# Designing an antibody Fv against phage tail tube protein GTA-gp10

Target, GTA-gp10: MSAQVAGGGSATKSPNPHRGETALVIDGTTRTLRPTFTALVAAEEELGPLFALVERAGSGQLRLTEMVALFWHCIENRDGLTREMVGNAVSERGLAAATKPLRALLAAILQGK

Starting Fv, with VH and VL each numbered sequentially: VH: QVQLVQSGAEVKKPGSSVKVSCKASGGTFSDFSISWVRQAPGQGLEWMGWIIVMVGLTNYAQKFQGRVIITADESSNTAYMELNSLKSEDTAVYYCAKLEVVTDSYNPKYGTMVMDIWGQGTMVTVSS VL: DIVLTQTPLSLPVSLGDQASISCRSSQSLLDSGGNNRLHWYLQKPGQSPKLLIYKASNRASGVPDRFSGSGSGTDFTLKISRVEAEDLGVYFCSQTSPSGPYTFGAGTKLELK

All structures and binding changes described here are computed predictions, not laboratory measurements.

## The VH loops and their VL neighbours

Q: Say we engineer VH Val55Ser/Lys109Ile into the starting Fv, our first parent. Is the prediction a gain, a loss or no real change in binding?

A: A large predicted loss. In the parent, VH Val55 rests against target Thr99, Leu102 and Arg103, while VH Lys109 touches target Leu47 and hydrogen-bonds to the Glu46 backbone. Serine offers less nonpolar surface and isoleucine lacks the amino group, but the design cannot be placed reliably, so the cause stays open.

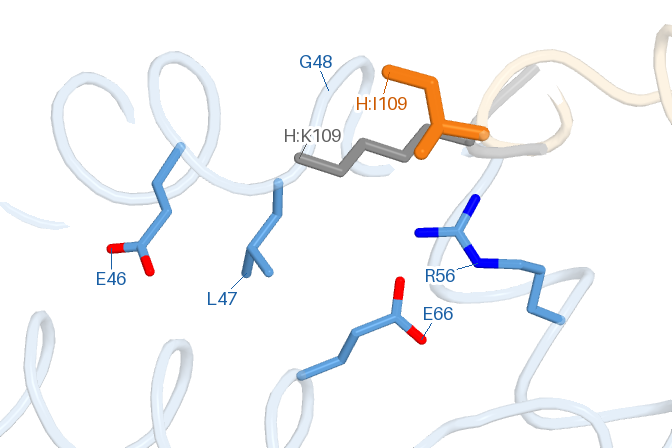
VH Lys109Ile laid onto the parent's pose near target Glu46, Leu47 and Arg56, with the old side chain gray, the new one orange and target residues blue. The close-ups each come from a single predicted structure, whose polar contacts are dashed; the description keeps to bonds found in a majority of the models.

Q: For VH Ser33Thr with VL Arg37Val/Tyr102Val, which way does predicted binding move, if at all?

A: Sharply downward, with no dependable pose. The parent's VH Ser33 hydrogen-bonds to the target Gly58 backbone through both its backbone and its hydroxyl. VL Arg37 forms a salt bridge with target Glu55, which VL Tyr102 only grazes. Losing that charge pair or crowding Gly58 could be responsible.

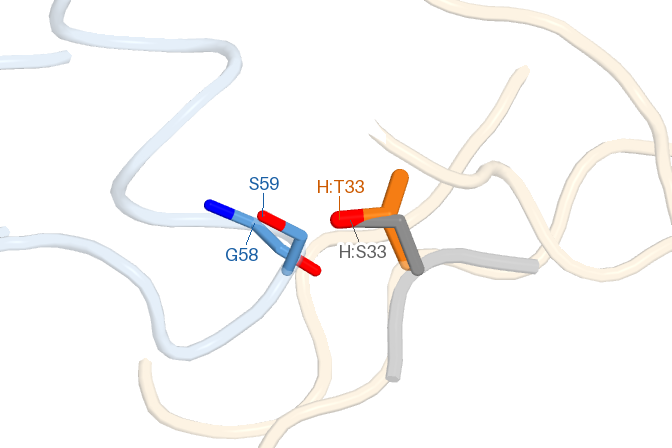
VH Ser33Thr laid onto the parent's pose beside target Gly58 and Ser59.

Q: Does VH Val101Thr/Lys109Tyr leave predicted affinity intact?

A: No, it is predicted to drop. VH Thr101 adds hydrogen bonds to target Ser59 and the Glu55 backbone but loses packing against Ser59. VH Tyr109 leaves target Glu46 and Leu47 to lie against Arg56 and hydrogen-bond to Arg63. The new bonds may not repay the cost of taking polar groups out of water.

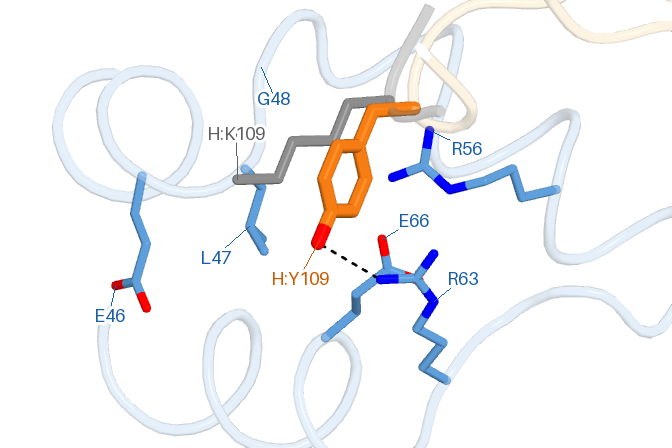
VH Lys109Tyr near target Glu46, Leu47, Arg56 and Arg63.

Q: Assume VH Leu57Thr and VL Thr96Val are introduced. Is binding predicted to drop?

A: Yes, steeply, and no convincing complex emerges. VH Leu57 normally covers target Leu106, Ala107 and Leu110, a nonpolar helix face that a shorter, polar threonine probably suits poorly. VL Thr96 only brushes target Phe51 and Glu55, though its substitution may also contribute.

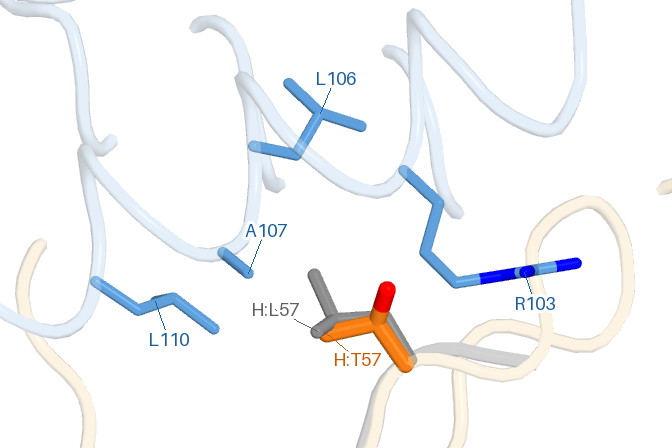
VH Leu57Thr laid onto the parent's pose beside target Leu106, Ala107 and Leu110.

Q: VH Gly56Gln/Met113Glu: keep or toss, on predicted binding?

A: Toss; modelled binding is far worse and the placement uncertain. VH Met113 lies against target Glu55, so glutamate there would probably bring like charges together. VH Gly56 scarcely reaches target Arg103, but its flexibility may help the loop turn.

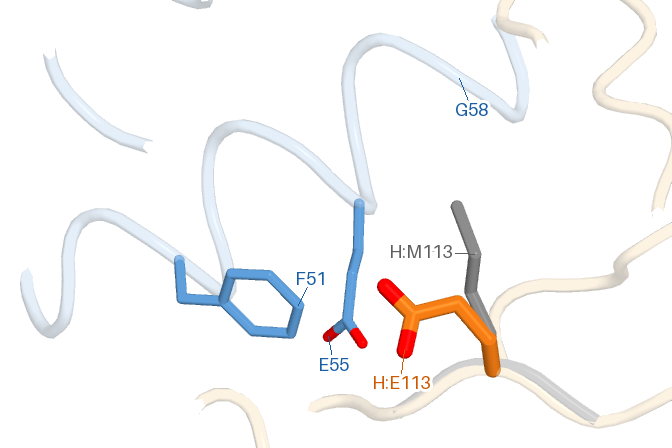
VH Met113Glu laid onto the parent's pose near target Phe51, Glu55 and Gly58.

Q: Say we build VH Ser33Tyr/Pro108Tyr. Should we expect a gain, a loss or no real change?

A: A large loss is expected, and the pose is unresolved. Tyrosine seems too bulky for the spot where VH Ser33 meets target Gly58. VH Pro108 makes only glancing contact with target Arg56, but replacing it could reshape the loop.

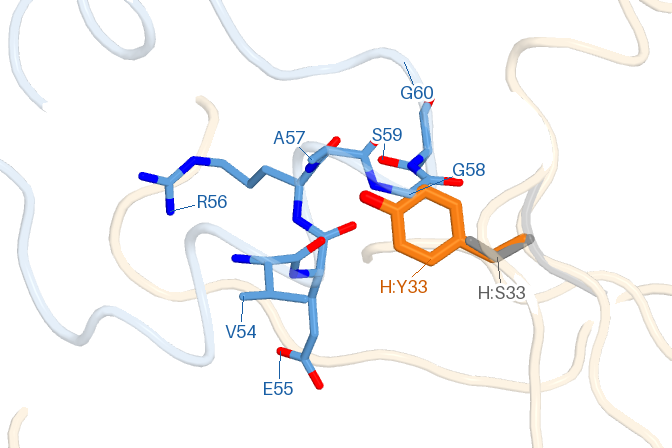
VH Ser33Tyr laid onto the parent's pose along target Val54 to Gly60.

Q: For VH Asn59Trp/Met113Trp with VL Ser99Lys, what is the direction of any predicted change?

A: Upward: computed binding improves, and this design becomes the parent. VH Trp113 retains the packing against target Glu55, extends onto Gly58, and hydrogen-bonds to Glu55 and Ser59. Its broad ring, with a polar NH, seems suited to this helix end.

VH Trp59 lies against target Phe51 and Lys113, where asparagine hardly reached the target. VL Lys99 makes no lasting contact, and VH Ser33 keeps its hydrogen bonds to target Gly58 but loses its packing there. No single substitution can take the credit.

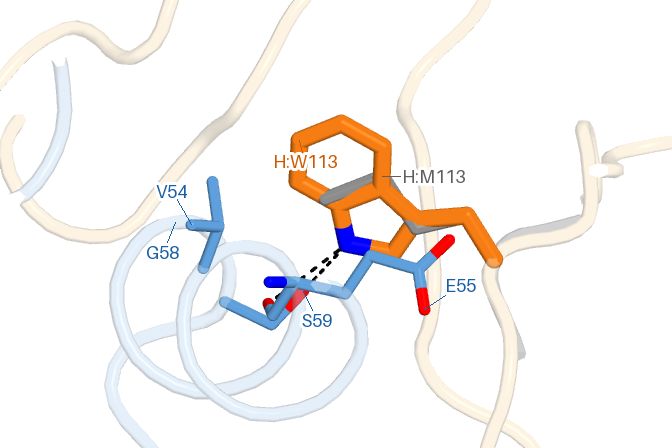
VH Met113Trp beside target Glu55, Gly58 and Ser59.

Q: Does predicted affinity survive VH Ser33Arg/Tyr110Phe with VL Lys99Glu?

A: No, it is predicted to fall far below the new parent's, with no trustworthy pose. Arginine probably cannot copy the close fit of VH Ser33 against target Gly58. VH Tyr110, which touches target Pro49, loses only a hydroxyl, and VL Lys99 has no stable contact to lose.

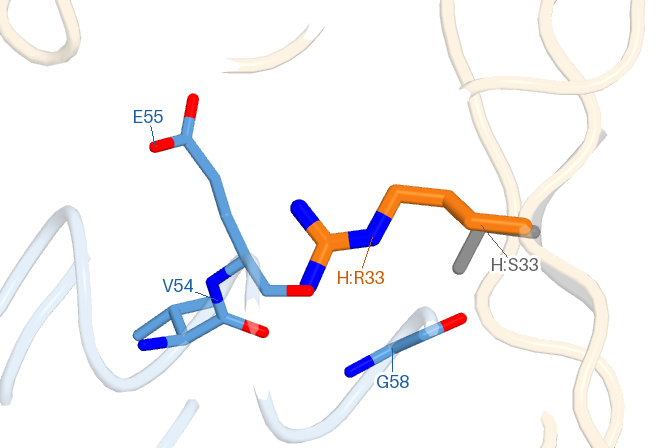
VH Ser33Arg laid onto the parent's pose near target Val54, Glu55 and Gly58.

## CDR-H2 and CDR-H3 against the target helices

Q: Assume we introduce VH Val55Ile/Trp59Asn/Trp113Met. Is binding predicted to drop?

A: Yes, it is. Reverting the tryptophans removes VH residue 59's packing against target Phe51 and Lys113, and VH residue 113's contacts with target Gly58 and Ser59. VH Ile55 still meets target Thr99 and Arg103 but loses Leu102. This supports a role for at least one tryptophan, although the isoleucine clouds the comparison.

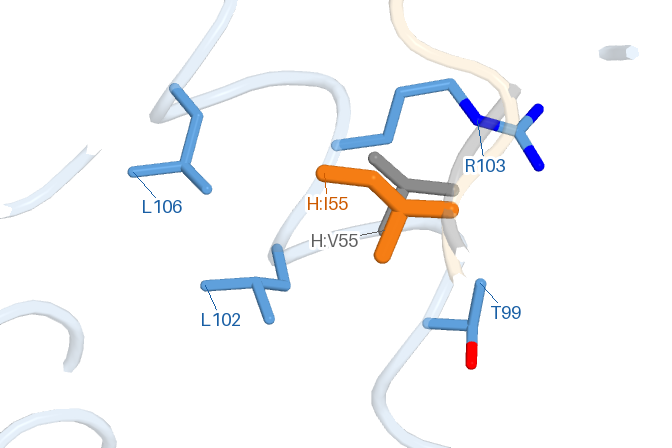
VH Val55Ile beside target Thr99, Leu102 and Arg103.

Q: VH Gly56Trp/Thr58Ser/Val101Lys: keep or toss, going by the prediction?

A: Toss; predicted binding worsens greatly. VH Val101 sits against target Glu55, where lysine might form a salt bridge, yet no reliable complex results. Lysine may be too long, or tryptophan may distort the loop at VH Gly56, while VH Thr58 has no consistent target contact.

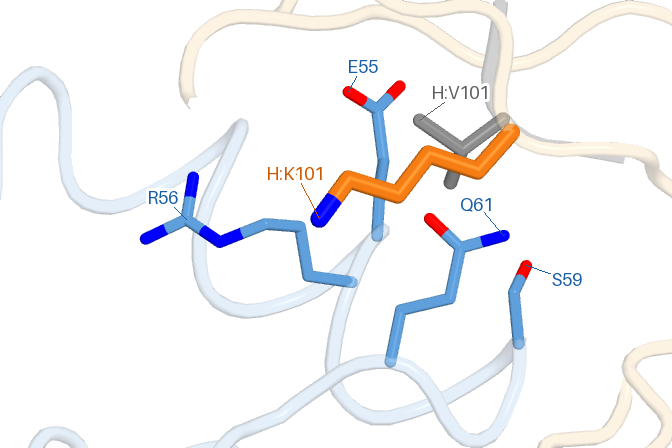
VH Val101Lys laid onto the parent's pose near target Glu55, Ser59 and Gln61.

Q: Say we make VH Ile52Tyr/Trp113Asn. Gain, loss or no real change in modelled binding?

A: A loss. VH Tyr52 keeps isoleucine's contact with target Gly58, adds Ala57 and Leu106, and hydrogen-bonds to the Ala57 backbone. VH Asn113 holds target Glu55 but no longer reaches Gly58 or Ser59. Neighbouring residues gain contacts too, so the result hints that the large ring is hard to replace.

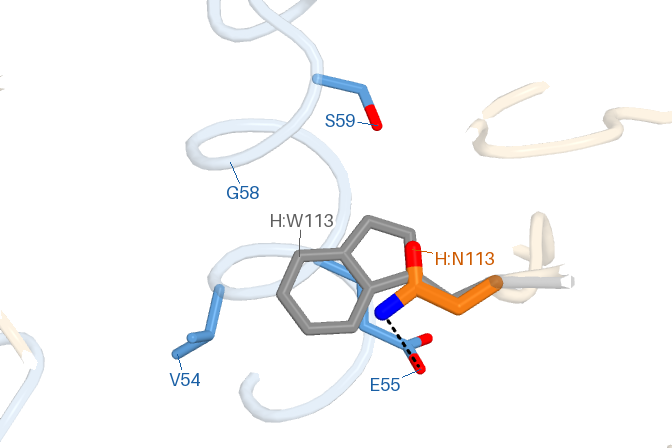
VH Trp113Asn beside target Glu55, Gly58 and Ser59.

Q: Which way, if either, does VH Ser33Ala/Leu57Trp send predicted binding?

A: Far downward, with no credible placement. Alanine lacks the hydroxyl that VH Ser33 offers target Gly58, and VH Trp57 may be too large for the patch around target Leu106 and Leu110. Either could explain the result.

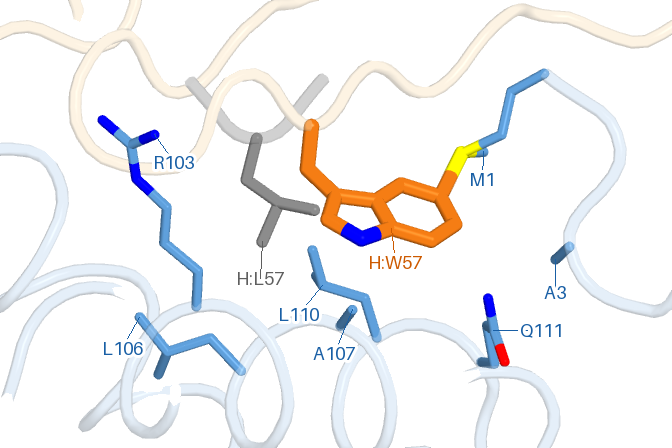
VH Leu57Trp near target Arg103, Leu106, Ala107 and Leu110.

Q: Does VH Leu57Asp with VL Gly100Ser preserve predicted affinity?

A: No, computed affinity drops sharply and the pose is uncertain. VH Asp57 would put a charge against target Leu106, Ala107 and Leu110, a likely penalty. VL Gly100 only skims target Lys113, though its replacement cannot be ruled out as a cause.

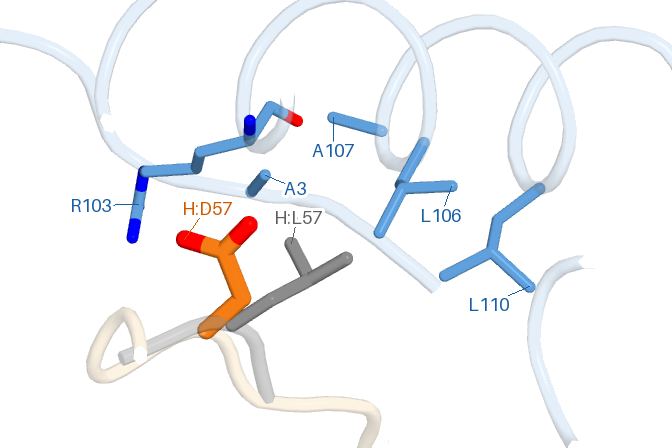
VH Leu57Asp laid onto the parent's pose beside target Leu106, Ala107 and Leu110.

## Around the tip of CDR-H3

Q: Assume VH Trp59Phe/Lys109Val is introduced. Is binding predicted to drop?

A: No, it is predicted to stay about level, and the parent is retained. VH Phe59 loses the packing against target Phe51 and Lys113. VH Val109 gives up target Glu46 and Leu47, while its backbone still bonds to Arg56. The lost contacts therefore appear dispensable.

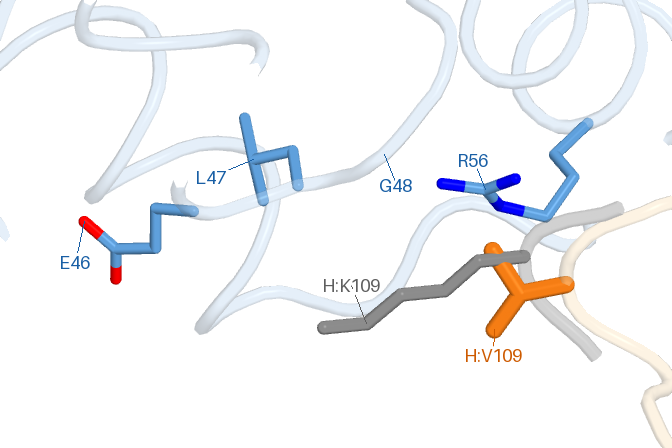
VH Lys109Val near target Glu46, Leu47 and Arg56.

Q: VH Tyr110Phe/Thr112Val: keep or toss, on modelled binding?

A: Keep; predicted binding improves, and both substitutions carry forward. The pose shifts, and the ring at VH 110 moves from target Pro49 to Arg56. VH Val101 gains target Gln61 and VL Arg37 gains target Phe51, while VH Lys109 releases target Glu46 and Leu47. VH Val112, like threonine, merely grazes target Glu55. Better overall seating may explain the gain, but the contacts do not show which substitution causes it.

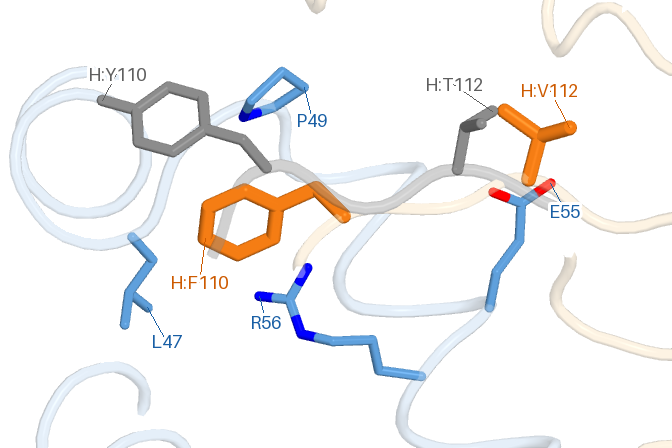
VH Tyr110Phe/Thr112Val near target Pro49, Glu55 and Arg56.

## The whole interface

The best design carries VH Asn59Trp/Tyr110Phe/Thr112Val/Met113Trp and VL Ser99Lys. It is predicted to bind far better than the starting Fv, with a confidently modelled interface.

Final Fv: VH: QVQLVQSGAEVKKPGSSVKVSCKASGGTFSDFSISWVRQAPGQGLEWMGWIIVMVGLTWYAQKFQGRVIITADESSNTAYMELNSLKSEDTAVYYCAKLEVVTDSYNPKFGVWVMDIWGQGTMVTVSS VL: DIVLTQTPLSLPVSLGDQASISCRSSQSLLDSGGNNRLHWYLQKPGQSPKLLIYKASNRASGVPDRFSGSGSGTDFTLKISRVEAEDLGVYFCSQTSPKGPYTFGAGTKLELK

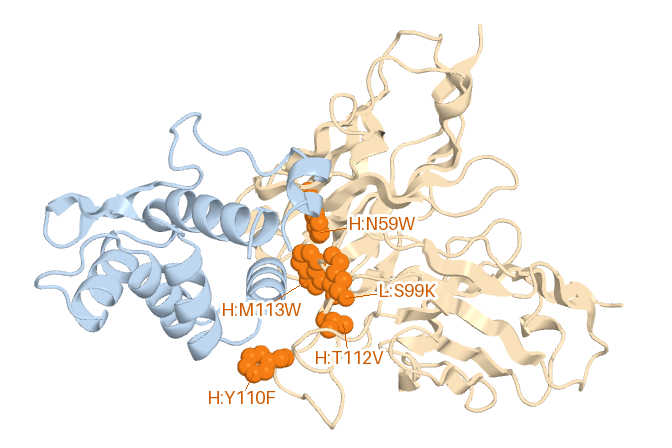
The final complex, with the target pale blue, the binder pale orange and side chains that differ from the start as orange spheres.

Because every design combines substitutions, preferences at single positions are inferences. Around target Glu55 to Gly60, the predictions favor a small serine at VH 33, a compact valine at VH 101 and a broad, hydrogen-bonding tryptophan at VH 113. VH Asp31 and Ile52 complete this patch, VL Arg37 supplies a positive partner for target Glu55, and an aromatic VH Phe110 meets target Arg56.

Along target Thr99 to Leu110, they favor moderately sized nonpolar side chains, VH Val55 and Leu57, with VH Trp50 alongside. VL Pro98 and Arg37 cover target Phe51, while VH 59 and 109 appear more tolerant of change.

The predictions argue against replacing VH Ser33, putting polar or oversized residues at VH 57, adding bulk at VH Gly56, or making VH 113 small or acidic.